# Workshop: a nanobody on the strand surface of a DUF2147 protein

## The surface being covered

The target is a DUF2147 domain-containing protein from Sphingomonadaceae. The binder, a nanobody, covers a patch built mostly from strands and the loops beside them, with a small helical contribution at the edge. The patch is largely greasy, but it also carries charge.

Target: MAMGRLWAALALLATAANVPVPQPEGRQPQGLWLGPHNNVAVRTGPCGDRLCGWIVWADREAQADARDGGTARLVGTELLEDYRAEGKGQWRGTVFVPDLGRRFSSQISQLSPGQLRVKGCILGGLICKSQLWTRIERLPGQS

Starting binder: EVQLVESGGGVVQPGGSLRLSCVASRITVSLTLMAWYRQTPGNQRDWLATIFTDGEIKYADSVKGRFTVSRDNAKNTVYLQMNSLRPEDTALYYCRDKFWDYWGQGTLVTVSS

Structure prediction before any mutation:
């Protein structure tokens, strides 16, 4: 029998000290989202150190409403502007409402990986209305 | 519960004027986004104007310069002053709360010679 000896390098596995891996801090809700009436889809993503959102799809009725409000091209419009983190799972910024042609103060709360609460406010934040937006994987009409 | 009641419609000659009223109950017109629309038979409702909580008003191009919106907070009422009326202004006119999405029943305006 061959007594050939390879010097097995003693791999000292440096076990990292038992330091828990930090849980991710609240992350921006990036992705593709469908509004509550299934008529507008928004892609969210970073804009510098902020969160922004752009309309990537809209149905014909939503496009007509936007034209009435002075927005000639709804798809490509920045809907969610310059949101800053305001605590875990929450962002504050400005929403542009195309069918009104106006900007309003807004807050986004991530309720789950697949659900956002988008709050739009009038009267400088005194009166608010919320919508539930749902994460989607592809645009309407592709399934 | 919420009610928006339009009034002031009627028959008028071309070039004439009408003032429509929208009286609101159970909402406050100065604390929401009030708008005027019109509809002809077989067509969708056309937006005409919106008055915002700060008093700014936006108008559709088709009525700019002829129609004026105003608001009387004491009477909880929004007005549409329509001047230089044309036959194509003949329609059912609605007020709407755009923030809470309530509609009135409409008031008919007929412009005919």

Numbers count along each chain as shown, not by an antibody scheme. On the target, L100, F104, I122, L123 and I127 supply the greasy area, R102 and K129 bring positive charge, and D68 sits at the helical edge. In the starting binder, CDR1 offers L31 and L33, CDR2 offers F52, T53, D54, E56 and K58, and CDR3 offers K98, F99 and W100. W47, from the framework, rests on D68.

Everything here is computed, not measured: structures come from a prediction model, and each change in binding reflects how that model rates the variant's interface. Each mutant is built on the running best, which at first is the starting binder.

## The CDR2 centre and its neighbours

Q: Binder residue F52 lies against the target's L100 and R102. What does the mutation F52G do, taking away the whole side chain?

A: Computed binding goes down sharply, so the starting binder stays the running best. The model finds no reliable placement for G52. Glycine has no side chain to cover L100, which probably contributes to the loss.

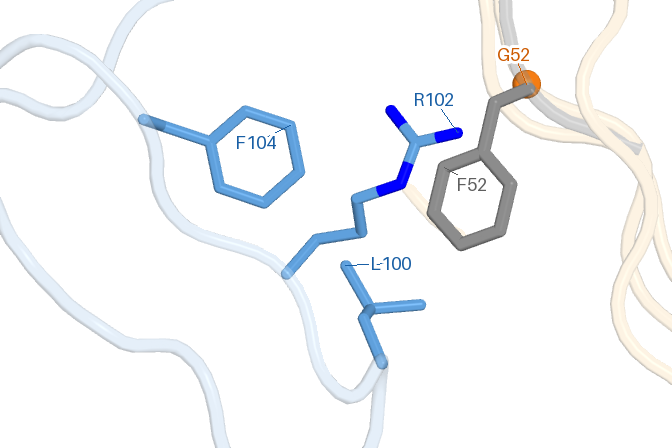
Close-up of F52G laid onto the earlier design's pose, with the old side chain gray, the new one orange and target residues L100, R102 and F104 blue. Here and below, any dashes link polar atoms that lie close in one sampled model; the discussion ignores those that don't recur across predictions.

Q: F99, in CDR3, reaches the target's I122, I127, C128 and K129, and its backbone hydrogen-bonds to K129. What happens in the mutant F52D + F99D, which puts an acid at both positions?

A: Down sharply again; the running best is unchanged. Neither aspartate gets a dependable position in the model. A likely reason is that small, charged side chains are poor partners for greasy residues such as L100, I122 and I127, though the pair cannot show which mutation costs more.

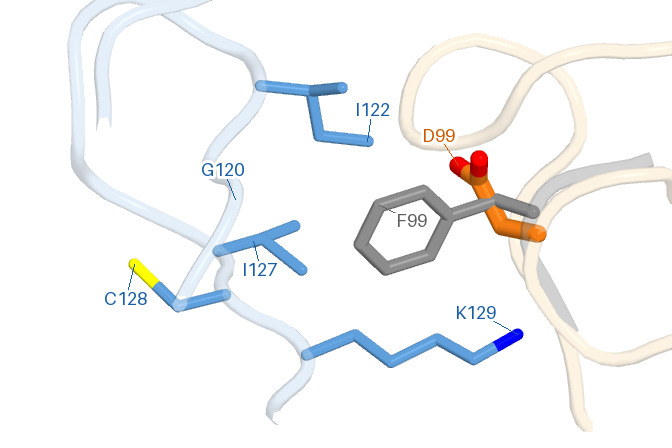
Close-up of F99D laid onto the earlier design's pose, near target residues G120, I122, I127, C128 and K129.

Q: L31 in CDR1 touches the target's L123, while F52 still covers L100 and R102. What does L31I + F52V do, keeping both side chains greasy but changing their shape?

A: This mutant also sees computed binding go down sharply, and it is not carried forward. The modelled contacts of I31 and V52 are too uncertain to read. Valine is smaller than phenylalanine and not aromatic, which may matter at 52, but the two mutations were never separated.

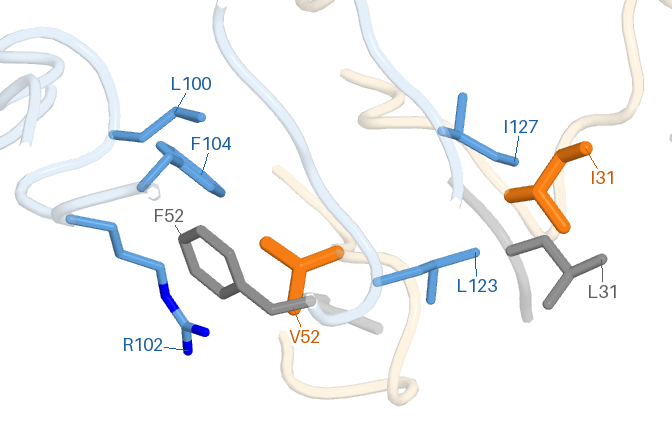
Close-up of L31I + F52V, with target residues L100, R102, F104, L123 and I127 drawn.

Q: L33 in CDR1 and F52 in CDR2 both sit against the target's L100, and F52 also touches R102. What does L33F + F52Y do, giving one position an aromatic ring and the other a hydroxyl?

A: Computed binding goes up sharply, and this mutant becomes the running best. F33 now spans L100, F104 and I122. Y52 keeps L100 and R102 and adds a hydrogen bond to the backbone of L100. Elsewhere, L31 gains I127, while K58 loses its hydrogen bond to the backbone of G101. Greater aromatic cover plus a new polar contact plausibly explains the gain, with the credit shared for now.

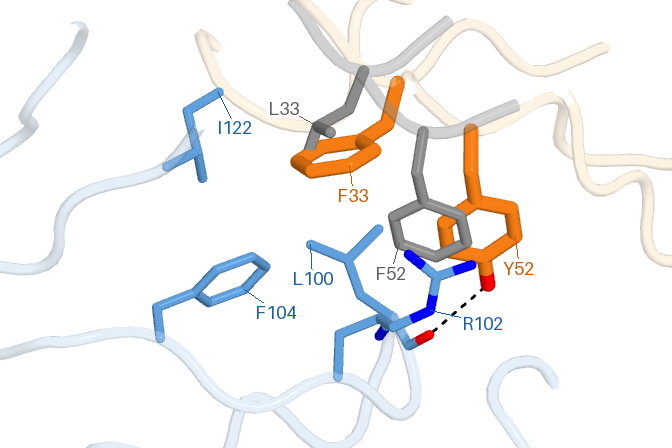
Close-up of L33F + F52Y, with target residues L100, R102, F104 and I122 drawn.

Q: Y52 now holds L100 and R102, and F99 still fills its place by I122, I127, C128 and K129. What does Y52V + F99S do?

A: Computed binding drops a long way, and the running best stands. The model commits to no clear contacts for V52 or S99. Both replacements are smaller and lack a ring, so lost aromatic cover is a reasonable suspicion, but the blame cannot be divided.

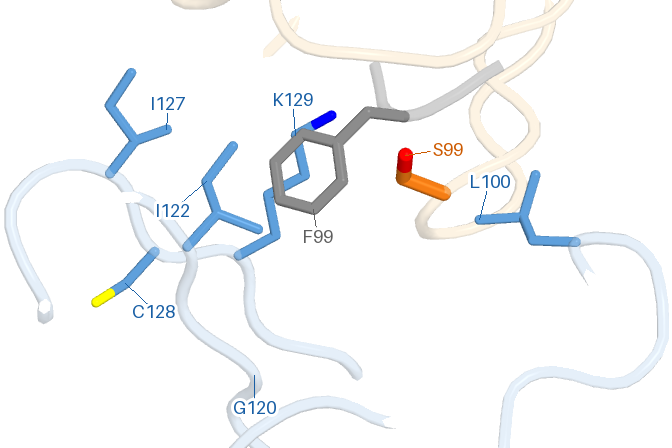
Close-up of F99S, with target residues L100, G120, I122, I127, C128 and K129 drawn.

## The charged rim around R102

Q: T53 in CDR2 touches the target's L123, next to binder acids D54 and E56, which both form salt bridges with R102. What does T53E do, adding a third acid?

A: Computed binding goes down, though less steeply than in the mutants so far that lost ground. E53 does form a salt bridge with R102, but its contact with L123 is gone. Since R102 already has two acidic partners, a third may add too little to repay that loss.

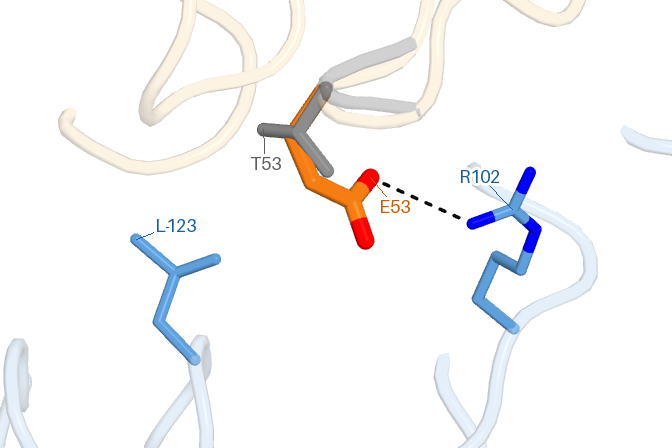
Close-up of T53E, with target residues R102 and L123 drawn.

Q: E56 pairs with the target's R102 through a salt bridge. What does E56L do, swapping the charge for a greasy side chain?

A: Down again, by a plain but not drastic margin, so E56 stays. L56 keeps only a marginal contact with R102. Leucine is uncharged and cannot form a salt bridge, which is the likely cost.

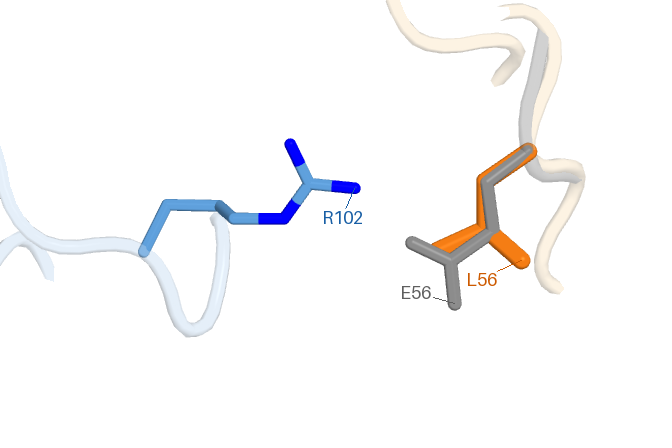
Close-up of E56L, with the old binder laid onto the new pose and target residue R102 drawn.

## CDR1 and the base of CDR3

Q: F33 spans the target's L100, F104 and I122. What does F33L do, restoring the starting residue here while Y52 stays?

A: Computed binding goes down sharply, and F33 is kept. No trustworthy position emerges for L33. With only this position changed, the result suggests that the larger aromatic side chain matters in its own right beside Y52.

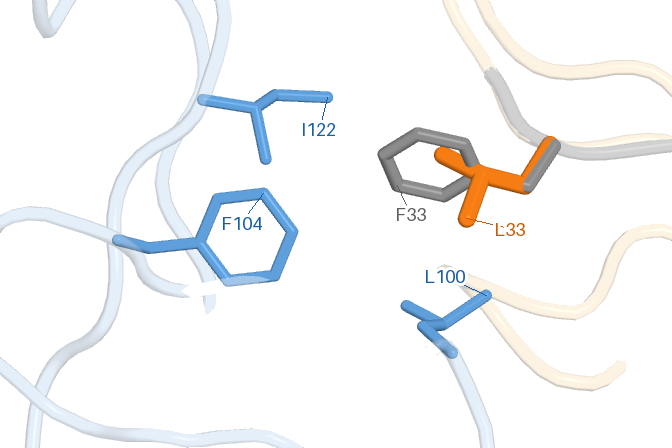
Close-up of F33L laid onto the earlier design's pose, with target residues L100, F104 and I122 drawn.

Q: K98 in CDR3 hydrogen-bonds to the backbone of the target's D99 and lies along L100; Y52 bonds to the backbone of L100 and touches R102. What does Y52V + K98L do?

A: The prediction falls steeply, leaving the running best as it was. V52 and L98 both lack a confident placement. Neither new side chain can hydrogen-bond, so lost polar contacts are a plausible cause, but this mutant does not say how much K98 matters alone.

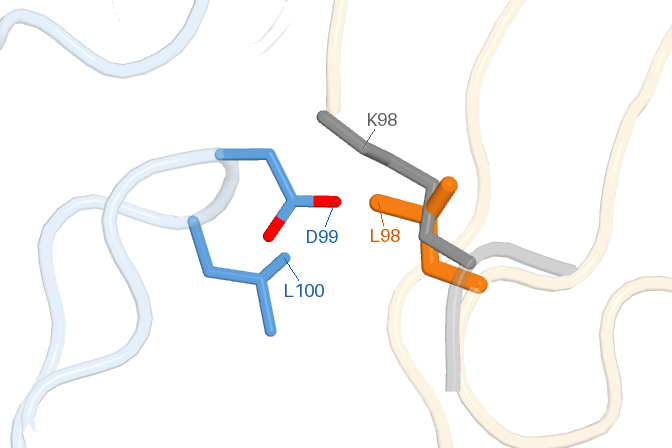
Close-up of K98L laid onto the earlier design's pose, with target residues D99 and L100 drawn.

Q: L31 touches the target's L123 and I127. What does L31K do, putting a long, positively charged side chain against two greasy residues?

A: Computed binding goes up, and this mutant is the new running best. K31 touches the same two residues, L123 and I127, so the contacts do not explain the gain.

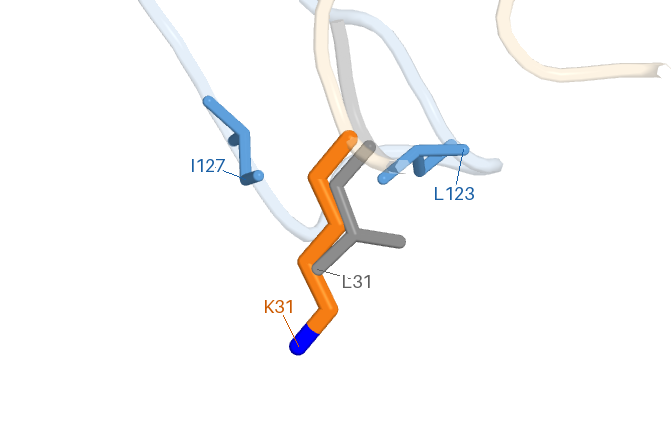
Close-up of L31K, with target residues L123 and I127 drawn.

Q: K31 touches L123 and I127, and F99 still covers I122, I127, C128 and K129. What does K31M + F99A do?

A: Computed binding goes down sharply, and both mutations are dropped. The model is unsure where M31 and A99 belong. Alanine is far smaller than phenylalanine and would leave much of the surface near 99 uncovered, a probable factor, but M31 may contribute too.

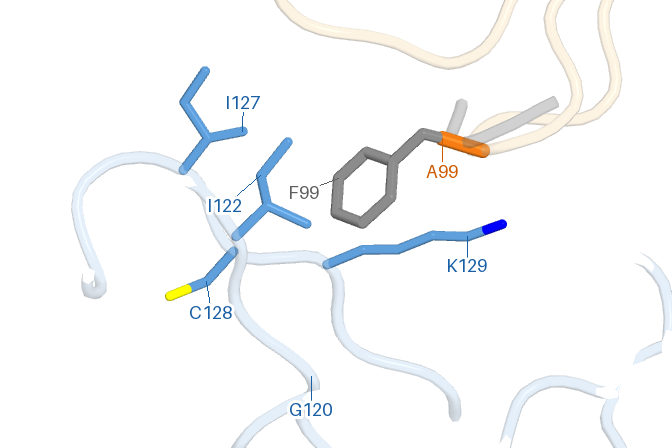
Close-up of F99A, with target residues G120, I122, I127, C128 and K129 drawn.

## Position 52, one mutation at a time

Q: Y52 touches L100 and R102 and hydrogen-bonds to the backbone of L100. What does Y52F do, removing only the hydroxyl?

A: A large drop in computed binding, so tyrosine stays. F52 still rests on L100 and R102, but the hydrogen bond is gone. As the hydroxyl is the only difference between the two side chains, that bond is the likeliest reason.

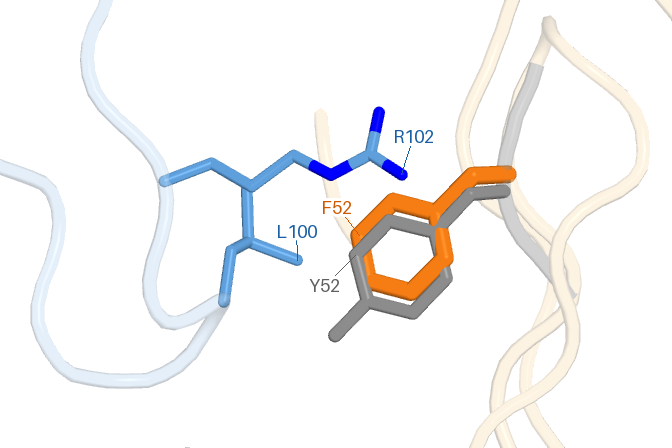
Close-up of Y52F, with target residues L100 and R102 drawn.

Q: From the same Y52, what does Y52I do, removing both ring and hydroxyl?

A: Computed binding again goes down by a wide margin. I52 only grazes R102, and neither the contact with L100 nor the hydrogen bond remains. Isoleucine is smaller and has no polar group, which fits the loss.

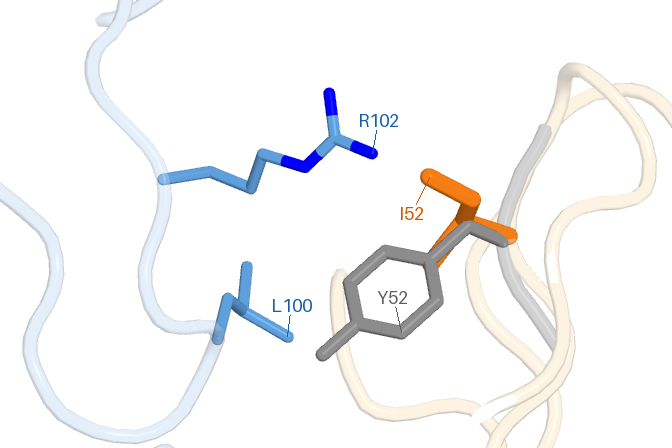
Close-up of Y52I, with target residues L100 and R102 drawn.

## The CDR3 tip and the CDR1 centre

Q: F99 lies against the target's I122, I127, C128 and K129, with its backbone bonded to K129. What does F99W do, placing a larger aromatic side chain there?

A: Computed binding goes up, and W99 joins the running best. It keeps I122, K129 and the backbone hydrogen bond, gives up I127 and C128, and gains F104 and G120. The broader aromatic surface may suit this patch better.

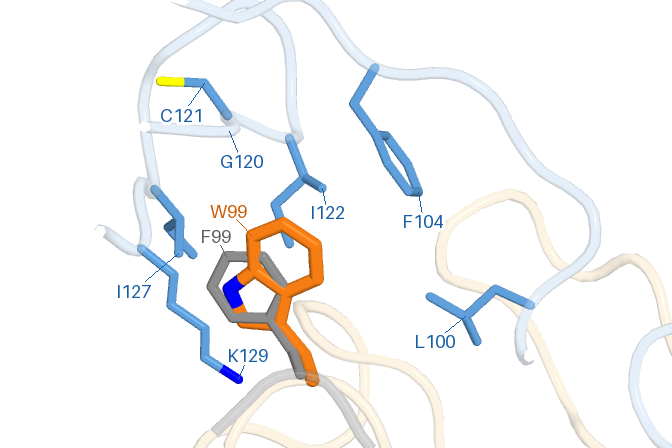
Close-up of F99W, with target residues L100, F104, G120, C121, I122, I127 and K129 drawn.

Q: F33 covers L100, F104 and I122, and E56 holds its salt bridge with R102. What does F33G + E56D do, emptying one position and shortening the acid at the other?

A: Computed binding goes down sharply, and the running best holds. Neither G33 nor D56 is placed with confidence. Losing the ring at 33 is a likely contributor, while the effect of E56D alone stays unknown.

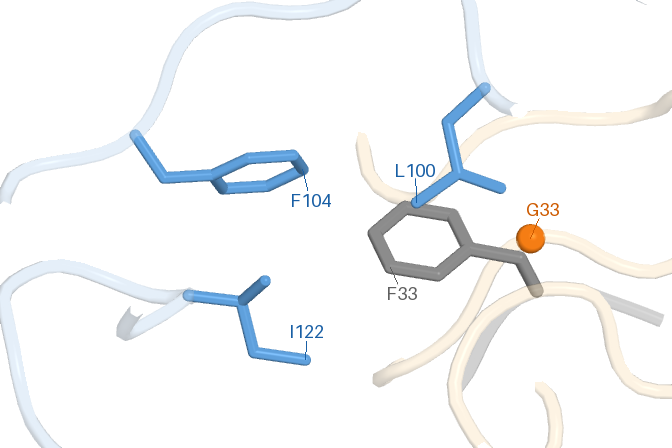
Close-up of F33G, with target residues L100, F104 and I122 drawn.

## The whole interface

The overall best is the F99W mutant, which carries L31K, L33F, F52Y and F99W relative to the start. Its computed binding is far above the starting binder's, and its modelled interface is confident.

Final binder: EVQLVESGGGVVQPGGSLRLSCVASRITVSKTFMAWYRQTPGNQRDWLATIYTDGEIKYADSVKGRFTVSRDNAKNTVYLQMNSLRPEDTALYYCRDKWWDYWGQGTLVTVSS

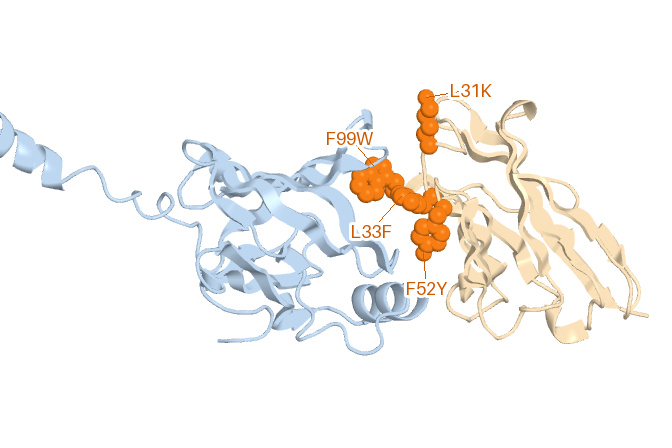
The whole final complex, with the target pale blue, the binder pale orange and the side chains that differ from the start shown as orange spheres.

## What this target wants from a binder

The predictions favor an aromatic centre. At 33, phenylalanine is preferred over leucine for covering L100, F104 and I122. At 52, tyrosine is preferred: phenylalanine keeps the packing but lacks the hydrogen bond to the backbone of L100, and isoleucine lacks both. At 99, tryptophan is preferred over phenylalanine; aspartate, serine and alanine all appear in poor mutants, though always beside a second mutation.

Around R102, the predictions favor keeping E56 over leucine and leaving T53 on L123 rather than adding another acid. D54 also pairs with R102, but it was never varied. At 31, lysine is preferred over leucine for reasons the contacts do not reveal, and isoleucine and methionine were never tested alone. K98 makes useful-looking contacts with D99 and L100, but its own weight is unresolved.

What to avoid, on these predictions, is shrinking the aromatic side chains at 33 and 52, removing the hydroxyl at 52, or giving up the charge at 56.